Engineer: The target is the cell division protein ZapA from Bacteroidota. Its site combines helical surfaces with strands and nearby loops, and the binder is a helical minibinder of 67 residues.

Target sequence: MTQDTLIPVNIVIGDRTYRIKIRPEDEEAVRNTVKVINEKVVEFKTQFSAKDMQDYVAMVLVWYATEQSQQTKSNLDIQAVTDKLLQLESLIDKTTGDIN

Starting binder sequence: SSEDEDEERERLIDAAAERANELADSGDLKAFERARKKFLEKAAGNEELFVAVSIIFIVARQRLLNS

Here is the predicted structure of the unmutated complex.
């Protein structure tokens, strides 16, 4: 059977390139999403002390998914994810000190 | 072989993209989130897959939120 019209797209997050598949009409949304994620990675590097770039990217991806969930009427997973993110932010702040 | 592993990674990316967009079109937020968790668990331990799957679901979800 013919698959949906999905196209491969290469995106750069942090210092790595990733191959994903999207609908053609979502190309602008992908570009905007990647831009927000990369900007947030830079911000998280100033707020948290993680081992490497991949850790910052993972933290930002979890953050982004949580922001999307907060915009919905369902919040079954929001409280658990939000609690974990808040705990991580507090712990990381103590270890990194006040770097602006 | 490593070629078989590469094909399996591509199949996971293809499956995640198809499922995420199908569920986004359906409007079933609970099924969408369950699928996202399942695919992220399958991608655990492979950073490239984890990032790719995460972005696929983030982009597809935007269609559910505002329009």
């Amino acid at each position: 059977m013919t698959q949906d019209t999905l196209i491969p797209v290469n995106i750069v997050i942090g210092d790595r390139t990733y191959r994903i598949k999207i609908r053609p009409e979502d190309e602008e949304a992908v570009r905007n999403t990647v831009k927000v994620i990369n900007e947030k990675v830079v911000e998280f590097k100033t707020q948290f002390s993680a081992k490497d770039m991949q850790d910052y990217v993972a933290m930002v991806l979890v953050w982004y998914a949580t922001e999307q969930s907060q915009q919905t009427k369902s919040n079954l997973d929001i409280q658990a994810v939000t609690d974990k993110l808040l705990q991580l932010e507090s712990l990381i702040d103590k270890t990194t000190g006040d770097i602006n | 072989s490593s070629e078989d592993e590469d094909e399996e990674r591509e199949r996971l990316i293809d499956a995640a993209a198809e499922r995420a967009n199908e569920l986004a079109d359906s409007g079933d937020l609970k099924a969408f989130e369950r699928a996202r968790k399942k695919f992220l668990e399958k991608a655990a331990g492979n950073e490239e897959l984890f990032v790719a799957v995460s972005i696929i679901f983030i982009v597809a979800r935007q269609r559910l939120l505002n329009s």

Analyst: All structures and binding outcomes here come from computation, not measurement. At the start, binder helix 3 lays hydrophobic side chains against target residues including Ile11, Ile20 and Leu61, while helix 1 pairs acidic ones with the target's Lys21 and Arg23. Each variant is compared with the parent sequence, meaning the best design so far.

Engineer: How would a binder carrying p.Asp14Thr, p.Glu47Ala and p.Ile55Phe fare?

Analyst: Likely far worse, so the parent sequence stays. Binder Asp14 and Glu47 form salt bridges with target Lys21 and Arg16, and binder Ile55 nestles against target Ile11, Ile13 and Leu61. The variant has no reliable placement. Lost charges or a crowded ring could be responsible, but their effects can't be separated.

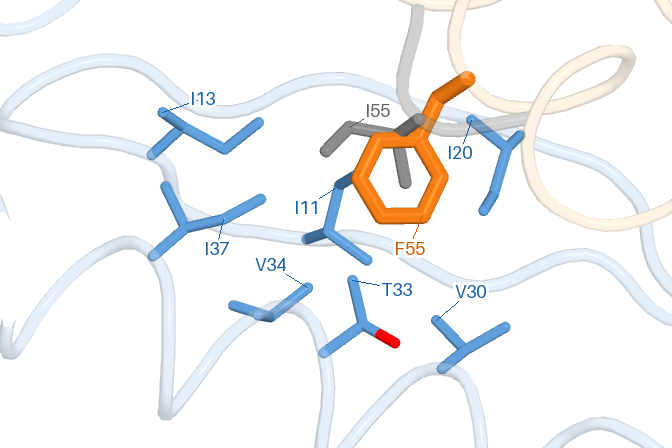
The p.Ile55Phe change near target Ile11, Ile13 and Ile20, with the old side chain gray, the new one orange and target residues blue. In every panel, a dashed line is a polar contact in that particular model; only those that persist from model to model count as bonds in the text.

Engineer: Is a variant with p.Leu29Pro and p.Ala52Ser expected to gain or lose affinity?

Analyst: It is predicted to gain, and both changes carry forward. On helix 3, Ala52 only grazes target Arg19 and Ile20, whereas serine hydrogen-bonds to the Arg19 backbone, plausibly anchoring the helix to that strand. Binder Ile55 also picks up target Ile20. Position 29, on helix 2, makes no consistent contact before or after, though proline may still contribute.

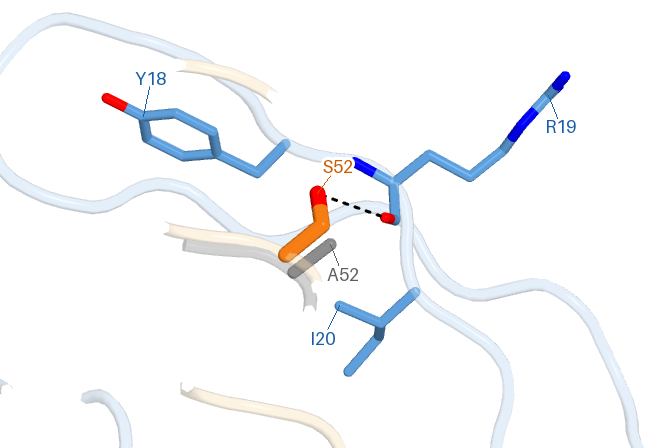
The p.Ala52Ser change beside target Tyr18, Arg19 and Ile20.

Engineer: Is the effect of p.Phe50Trp on predicted affinity positive, negative or null?

Analyst: Strongly negative in the prediction, so this variant is dropped. Phe50, on helix 3, now only brushes target Leu61, and with the larger tryptophan no convincing complex emerges. That light contact doesn't explain so large a loss.

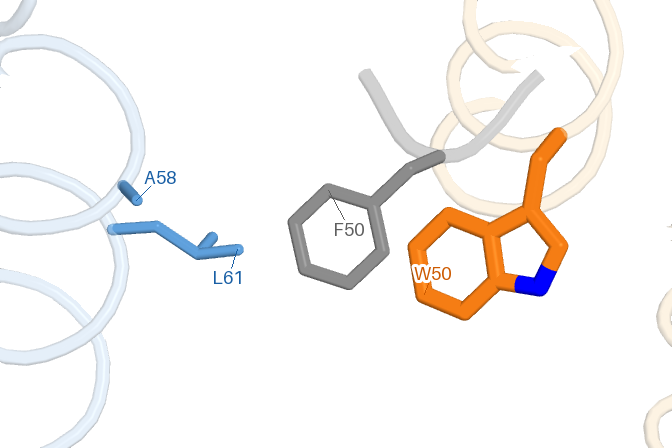
The p.Phe50Trp change beside target Ala58 and Leu61.

Engineer: Would you class p.Arg61Gly as enhancing, neutral or detrimental?

Analyst: Enhancing, as modelled, and it joins the parent sequence. Arg61, on helix 3, hydrogen-bonds to the backbone of target Ala65 and lies against Gln68 and Ser69; glycine just skims Gln68. Binder Arg36 now reaches target Ala65 and hydrogen-bonds to Gln68, and binder Val59 gains target Thr33, although binder Ile55 and Ile58 lose some packing. Removing one long side chain may make room for another.

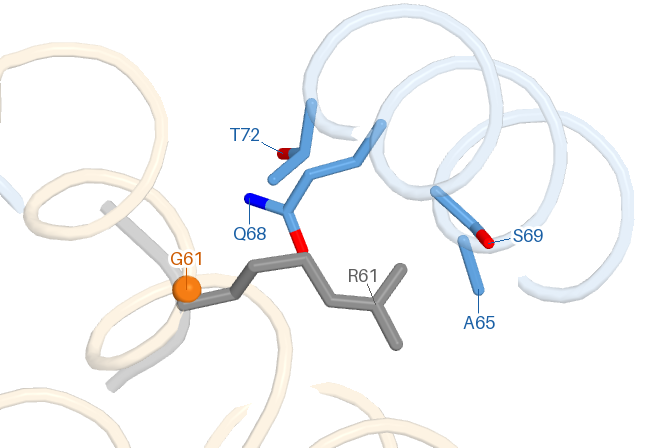
The p.Arg61Gly change near target Ala65, Gln68 and Ser69.

Engineer: How would p.Leu12Ile, p.Phe50Trp and p.Phe57Thr together compare with the parent sequence?

Analyst: Likely better, and all three are kept. Where Phe50 rests on target Ala58, tryptophan's broader ring covers Ala58, Leu61 and Val62. Binder position 12 still lacks a stable contact, and 57 still grazes target Gln68. Binder Val51 and Ile55 gain packing and Gln62 hydrogen-bonds to target Tyr64, while binder Glu47 lets go of target Arg16 and Tyr18. Given its earlier result, tryptophan seems to depend on context, perhaps the smaller residues at binder positions 57 or 61.

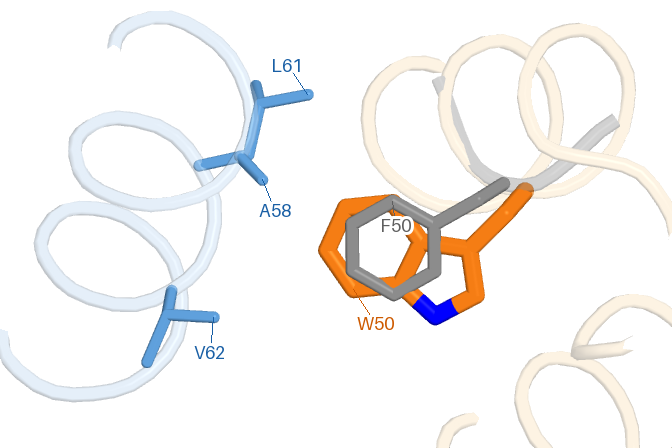
The p.Phe50Trp change beside target Ala58, Leu61 and Val62.

Engineer: Is affinity expected to rise or fall with p.Arg36His and p.Ser52Tyr?

Analyst: It is predicted to fall sharply, and neither is kept. Binder Arg36 and Ser52 hydrogen-bond to target Gln68 and the Arg19 backbone, and the variant finds no clear binding position. Histidine may be too short, or tyrosine too bulky beside the strand.

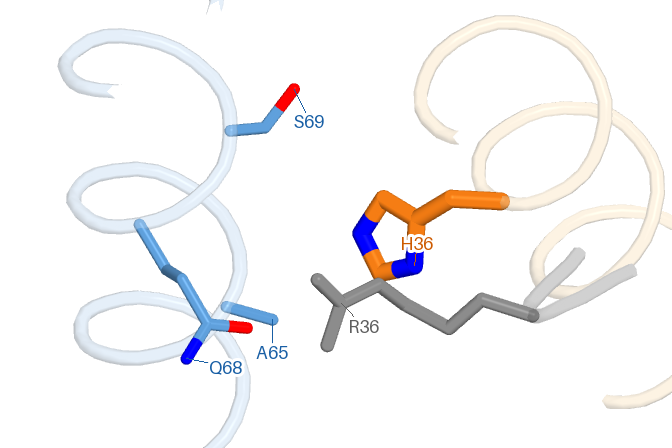
The p.Arg36His change overlaid on the parent sequence's pose, near target Ala65, Gln68 and Ser69.

Engineer: Is p.Glu48Leu positive, negative or null for binding?

Analyst: The computed effect is very negative, so Glu48 stays. From helix 3, it forms a salt bridge with target Arg16 and leans on Tyr18. With leucine, the docking becomes uncertain, suggesting that a hydrophobic side chain can't replace the charge pairing.

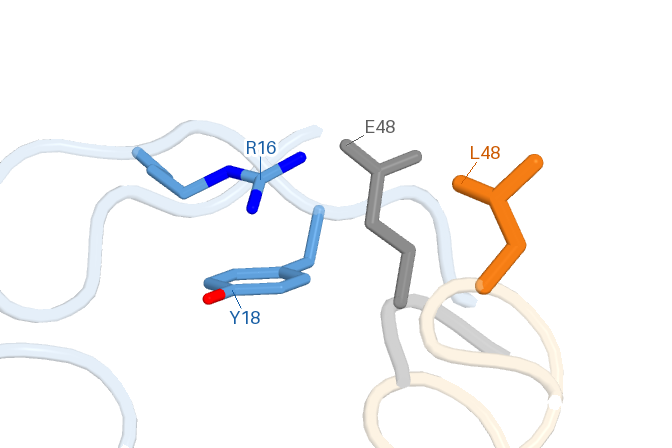
The p.Glu48Leu change overlaid on the parent sequence's pose, beside target Arg16 and Tyr18.

Engineer: How would you classify p.Gln62His?

Analyst: As highly detrimental to predicted affinity, so it is set aside. Gln62, late in helix 3, hydrogen-bonds to target Tyr64, and the histidine variant has no dependable fit. Histidine is also polar, but its rigid ring may not suit the space that a flexible glutamine fills.

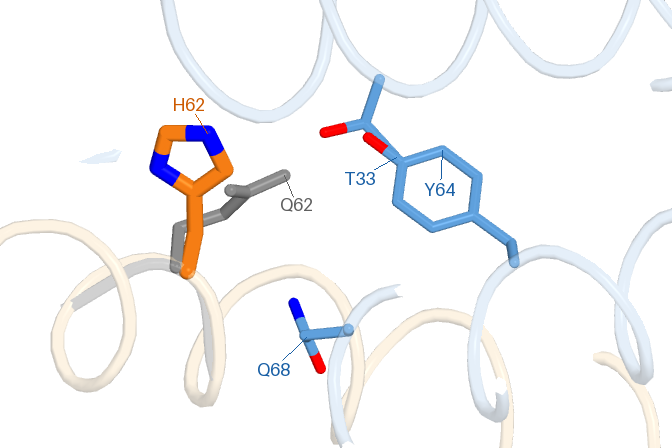
The p.Gln62His change overlaid on the parent sequence's pose, near target Thr33, Tyr64 and Gln68.

Engineer: Were the binder to carry p.Glu10Arg and p.Gln62Ala, how would it do?

Analyst: Likely much worse, and both are discarded. Glu10, on helix 1, pairs with target Arg19, which the like-charged arginine hardly meets. Ala62 loses the bond to target Tyr64 and only skims Gln68. Binder Lys30 gains target Leu76, but the binder's Ser52 hydrogen bond and some Ile13 and Val59 packing disappear. Either change could drive the loss.

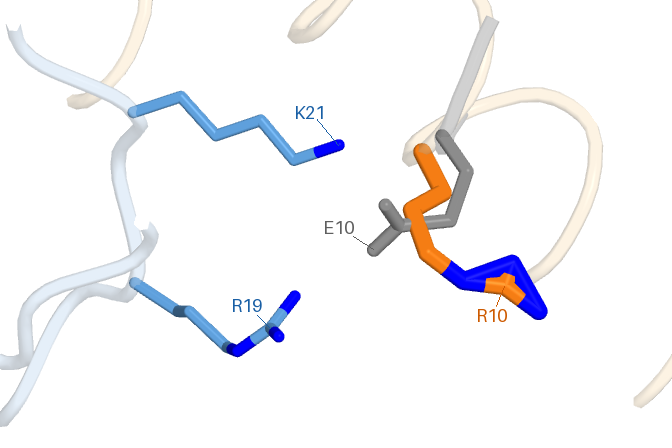
The p.Glu10Arg change beside target Arg19 and Lys21.

Engineer: Is a variant with p.Ala17Glu and p.Gln62Arg predicted to gain or lose affinity?

Analyst: It is expected to lose a great deal, so the parent sequence stands. Ala17, on helix 1, tucks against target Leu6 and Lys21, and binder Gln62 bonds to target Tyr64. The variant can't be placed with confidence, possibly because a longer, charged side chain crowds either spot.

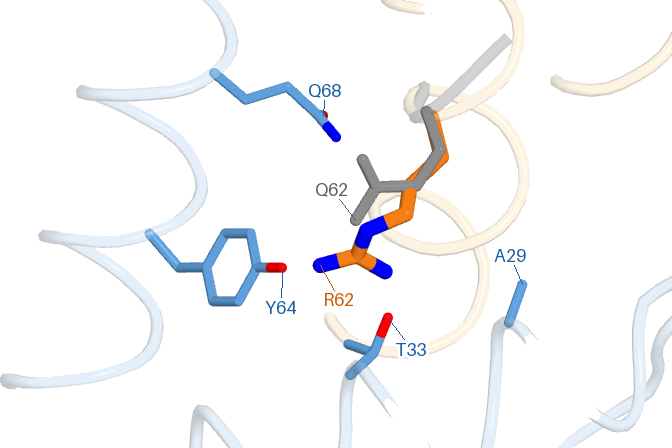
The p.Gln62Arg change overlaid on the parent sequence's pose, near target Thr33, Tyr64 and Gln68.

Engineer: Does p.Ser54Ala have a positive, negative or null effect?

Analyst: About null, by prediction, so serine stays. Both residues sit against target Leu61 from the middle of helix 3, which suggests that the hydroxyl adds little on this nonpolar surface.

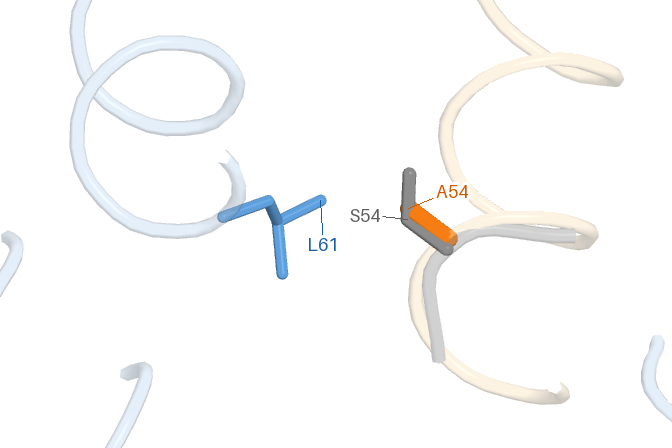
The p.Ser54Ala change beside target Leu61.

Engineer: Is combining p.Val51Ile, p.Ile56Trp and p.Val59His enhancing, neutral or detrimental?

Analyst: Severely detrimental, as computed, and none is retained. Along helix 3, Val51 meets target Tyr18, Val57 and Leu61; binder Ile56 meets target Ile20; and binder Val59 meets target Asp26, Val30 and Thr33. No trustworthy arrangement remains. Each replacement is larger, so overfilling is plausible, though no single change can be blamed.

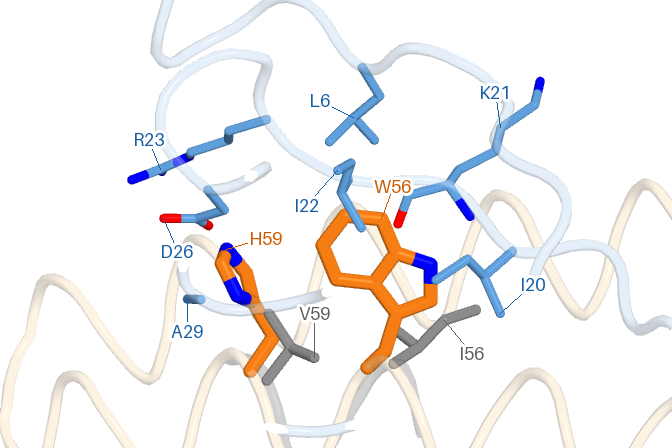
The p.Val59His and p.Ile56Trp changes overlaid on the parent sequence's pose, near target Ile20, Arg23 and Asp26.

Engineer: How would p.Glu48Ile with p.Leu65Glu fare against the target?

Analyst: Likely far worse, and neither carries forward. Ile48 gives up the salt bridge and scarcely reaches target Arg16 or Tyr18. Near the end of helix 3, Leu65 lies against target Gln68, Gln71 and Thr72, whereas glutamate only brushes the two glutamines. Binder Glu47 regains target Arg16, but binder Ile13, Ala17 and Pro29 lose packing, so that bridge apparently can't compensate.

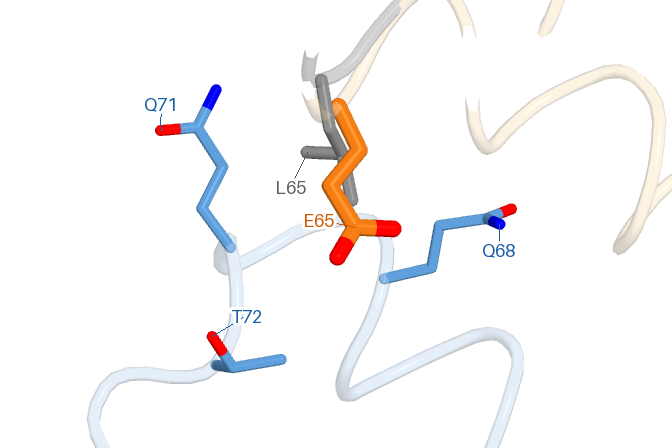
The p.Leu65Glu change near target Gln68, Gln71 and Thr72, with the old binder overlaid on the new pose.

Engineer: Does p.Glu47Ala alone raise or reduce the predicted affinity?

Analyst: The predicted affinity falls greatly, so Glu47 remains. In the parent sequence it rests on target Gln54 from early in helix 3, and alanine leaves the complex poorly defined. With no salt bridge to lose, the contacts don't account for the size of the drop.

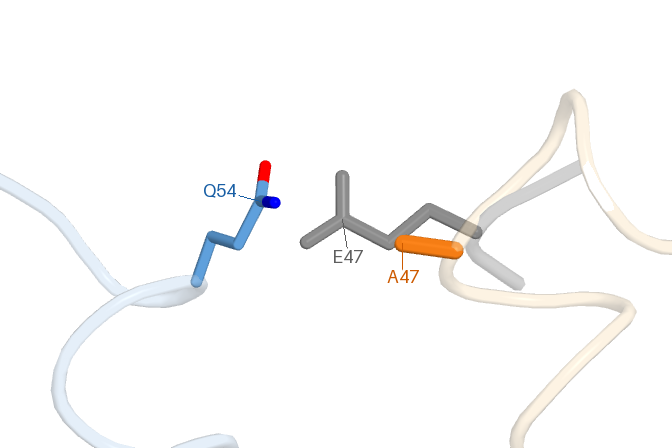
The p.Glu47Ala change beside target Gln54.

Engineer: Are p.Asn21Glu, p.Ile55Tyr and p.Val59Tyr jointly positive, negative or null?

Analyst: The expected effect is strongly negative, and all are dropped. Asn21, on helix 1, touches target Arg23; binder Ile55 sits among target Ile11, Ile13 and Ile20; and binder Val59 adjoins target Val30. The variant has no settled binding mode. Tyrosines may be too large and polar here, though the glutamate could also matter.

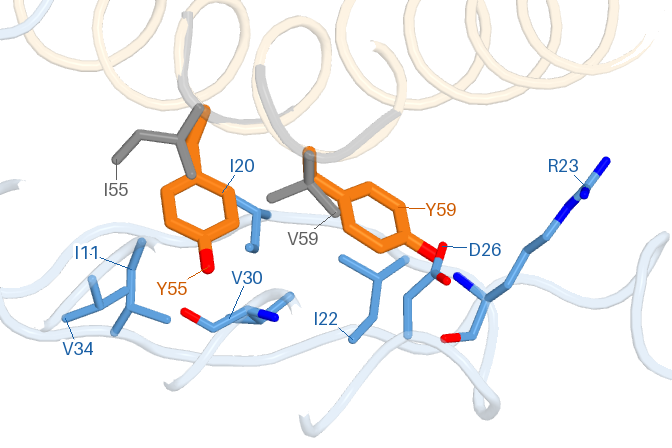
The p.Ile55Tyr and p.Val59Tyr changes overlaid on the parent sequence's pose, near target Ile11, Ile20 and Val30.

Engineer: Which class fits p.Arg63Gln: enhancing, neutral or detrimental?

Analyst: Roughly neutral in the prediction, so the parent sequence is unchanged. Arg63, on helix 3, pairs with target Asp26 but lies close to the target's positive Arg23. Glutamine hardly touches either, so lost attraction and relieved repulsion may cancel. Binder Val59 also loses target Asp26, and binder Gln62 its bond to target Tyr64, implying that this bond alone doesn't explain the value of Gln62.

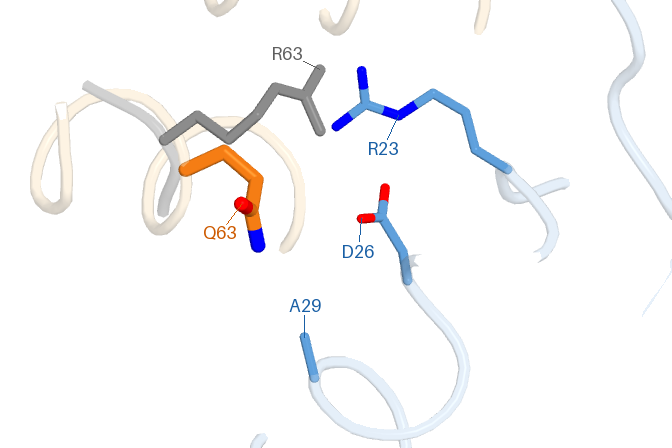
The p.Arg63Gln change near target Arg23, Asp26 and Ala29.

Engineer: With p.Ile13Leu and p.Glu33Ile, how would the binder compare?

Analyst: Likely worse, so neither is adopted. Ile13, on helix 1, rests against target Lys21, while leucine merely grazes Arg19. On helix 2, Ile33 keeps glutamate's contact with target Ser69 and adds Thr72. Binder Val59 and Gln62 lose target Asp26 and Tyr64, respectively. Looser helix 1 packing may outweigh the added contact, but neither change is isolated.

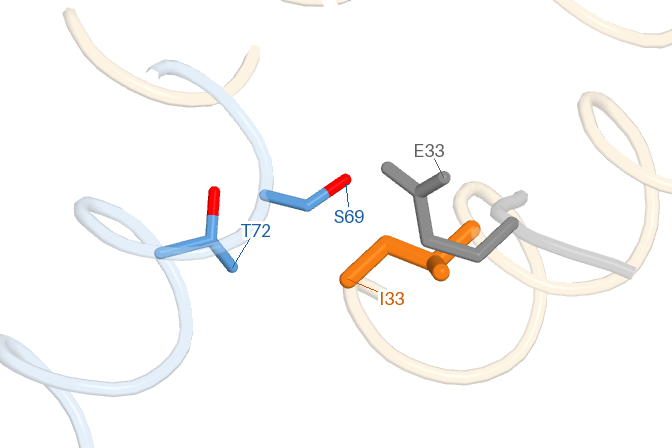
The p.Glu33Ile change beside target Ser69 and Thr72.

Engineer: Would a variant with p.Ile56Trp and p.Gln62Ile be expected to gain or lose affinity?

Analyst: It is predicted to lose heavily, and both are left out. Binder Ile56 contacts target Ile20 and binder Gln62 bonds to target Tyr64, while the variant lacks a credible docked position. Tryptophan may crowd the strand, or branched, nonpolar isoleucine may fit poorly in glutamine's place.

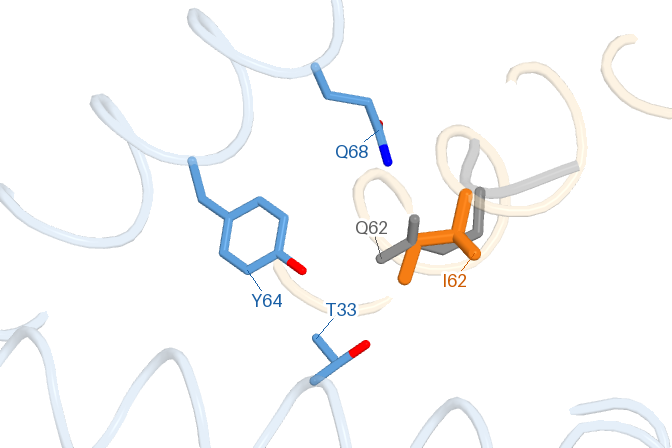
The p.Gln62Ile change overlaid on the parent sequence's pose, near target Thr33, Tyr64 and Gln68.

Engineer: Is the effect of p.Asp25Tyr with p.Arg36Tyr positive, negative or null?

Analyst: Markedly negative, as modelled, so neither stays. Asp25, on helix 1, forms a salt bridge with target Arg23, and Arg36, on helix 2, engages target Ala65 and Gln68. With two tyrosines the placement is unresolved, perhaps because uncharged rings can't reproduce one or both interactions.

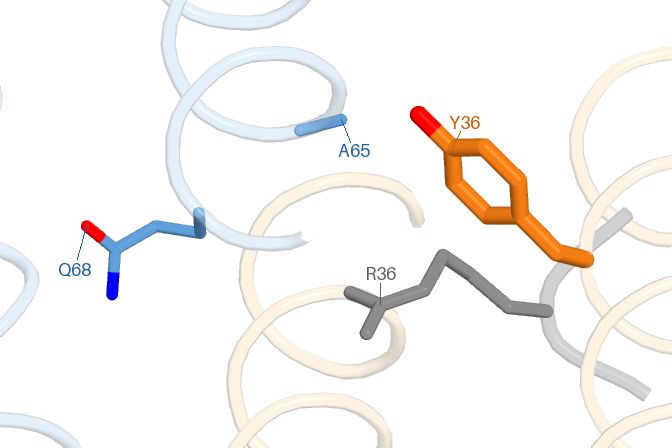
The p.Arg36Tyr change beside target Ala65 and Gln68.

Engineer: Which design is best overall?

Analyst: The one carrying p.Leu12Ile, p.Leu29Pro, p.Phe50Trp, p.Ala52Ser, p.Phe57Thr and p.Arg61Gly. It is predicted to be far better than the start, with a confidently modelled interface.

Final binder sequence: SSEDEDEERERIIDAAAERANELADSGDPKAFERARKKFLEKAAGNEELWVSVSIITIVAGQRLLNS

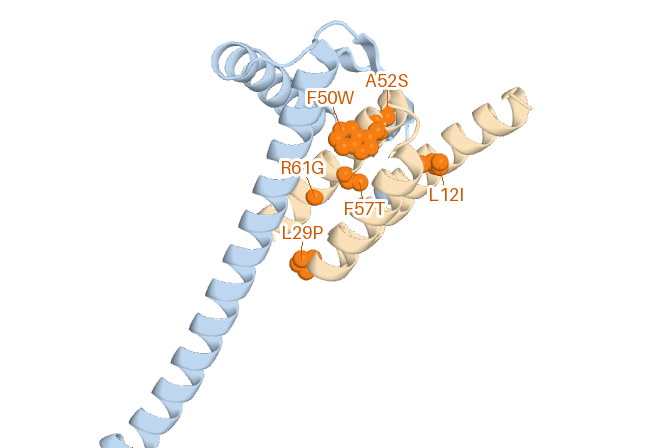
The whole final complex, with the target pale blue, the binder pale orange and side chains that differ from the start as orange spheres.

Engineer: What does this target want from a binder?

Analyst: The predictions favor a closely fitted hydrophobic face on helix 3, with modest aliphatic side chains at binder positions 51, 55, 56, 59 and 65, and serine or alanine at 54. Tryptophan at 50 suits the patch around target Leu61, but only in a background that includes Thr57 and Gly61 on the binder.

Around that face, they favor binder Glu47, Glu48 and Gln62, each supported by a single change. Grouped changes suggest keeping binder Ser52 against the target's strand backbone, binder Arg36 by target Gln68, and acids at binder positions 10, 14 and 25 opposite target Arg19, Lys21 and Arg23. They argue against removing those acids, putting charges at packing positions 17 and 65, or forcing bulky rings into positions 52, 55, 56 and 59.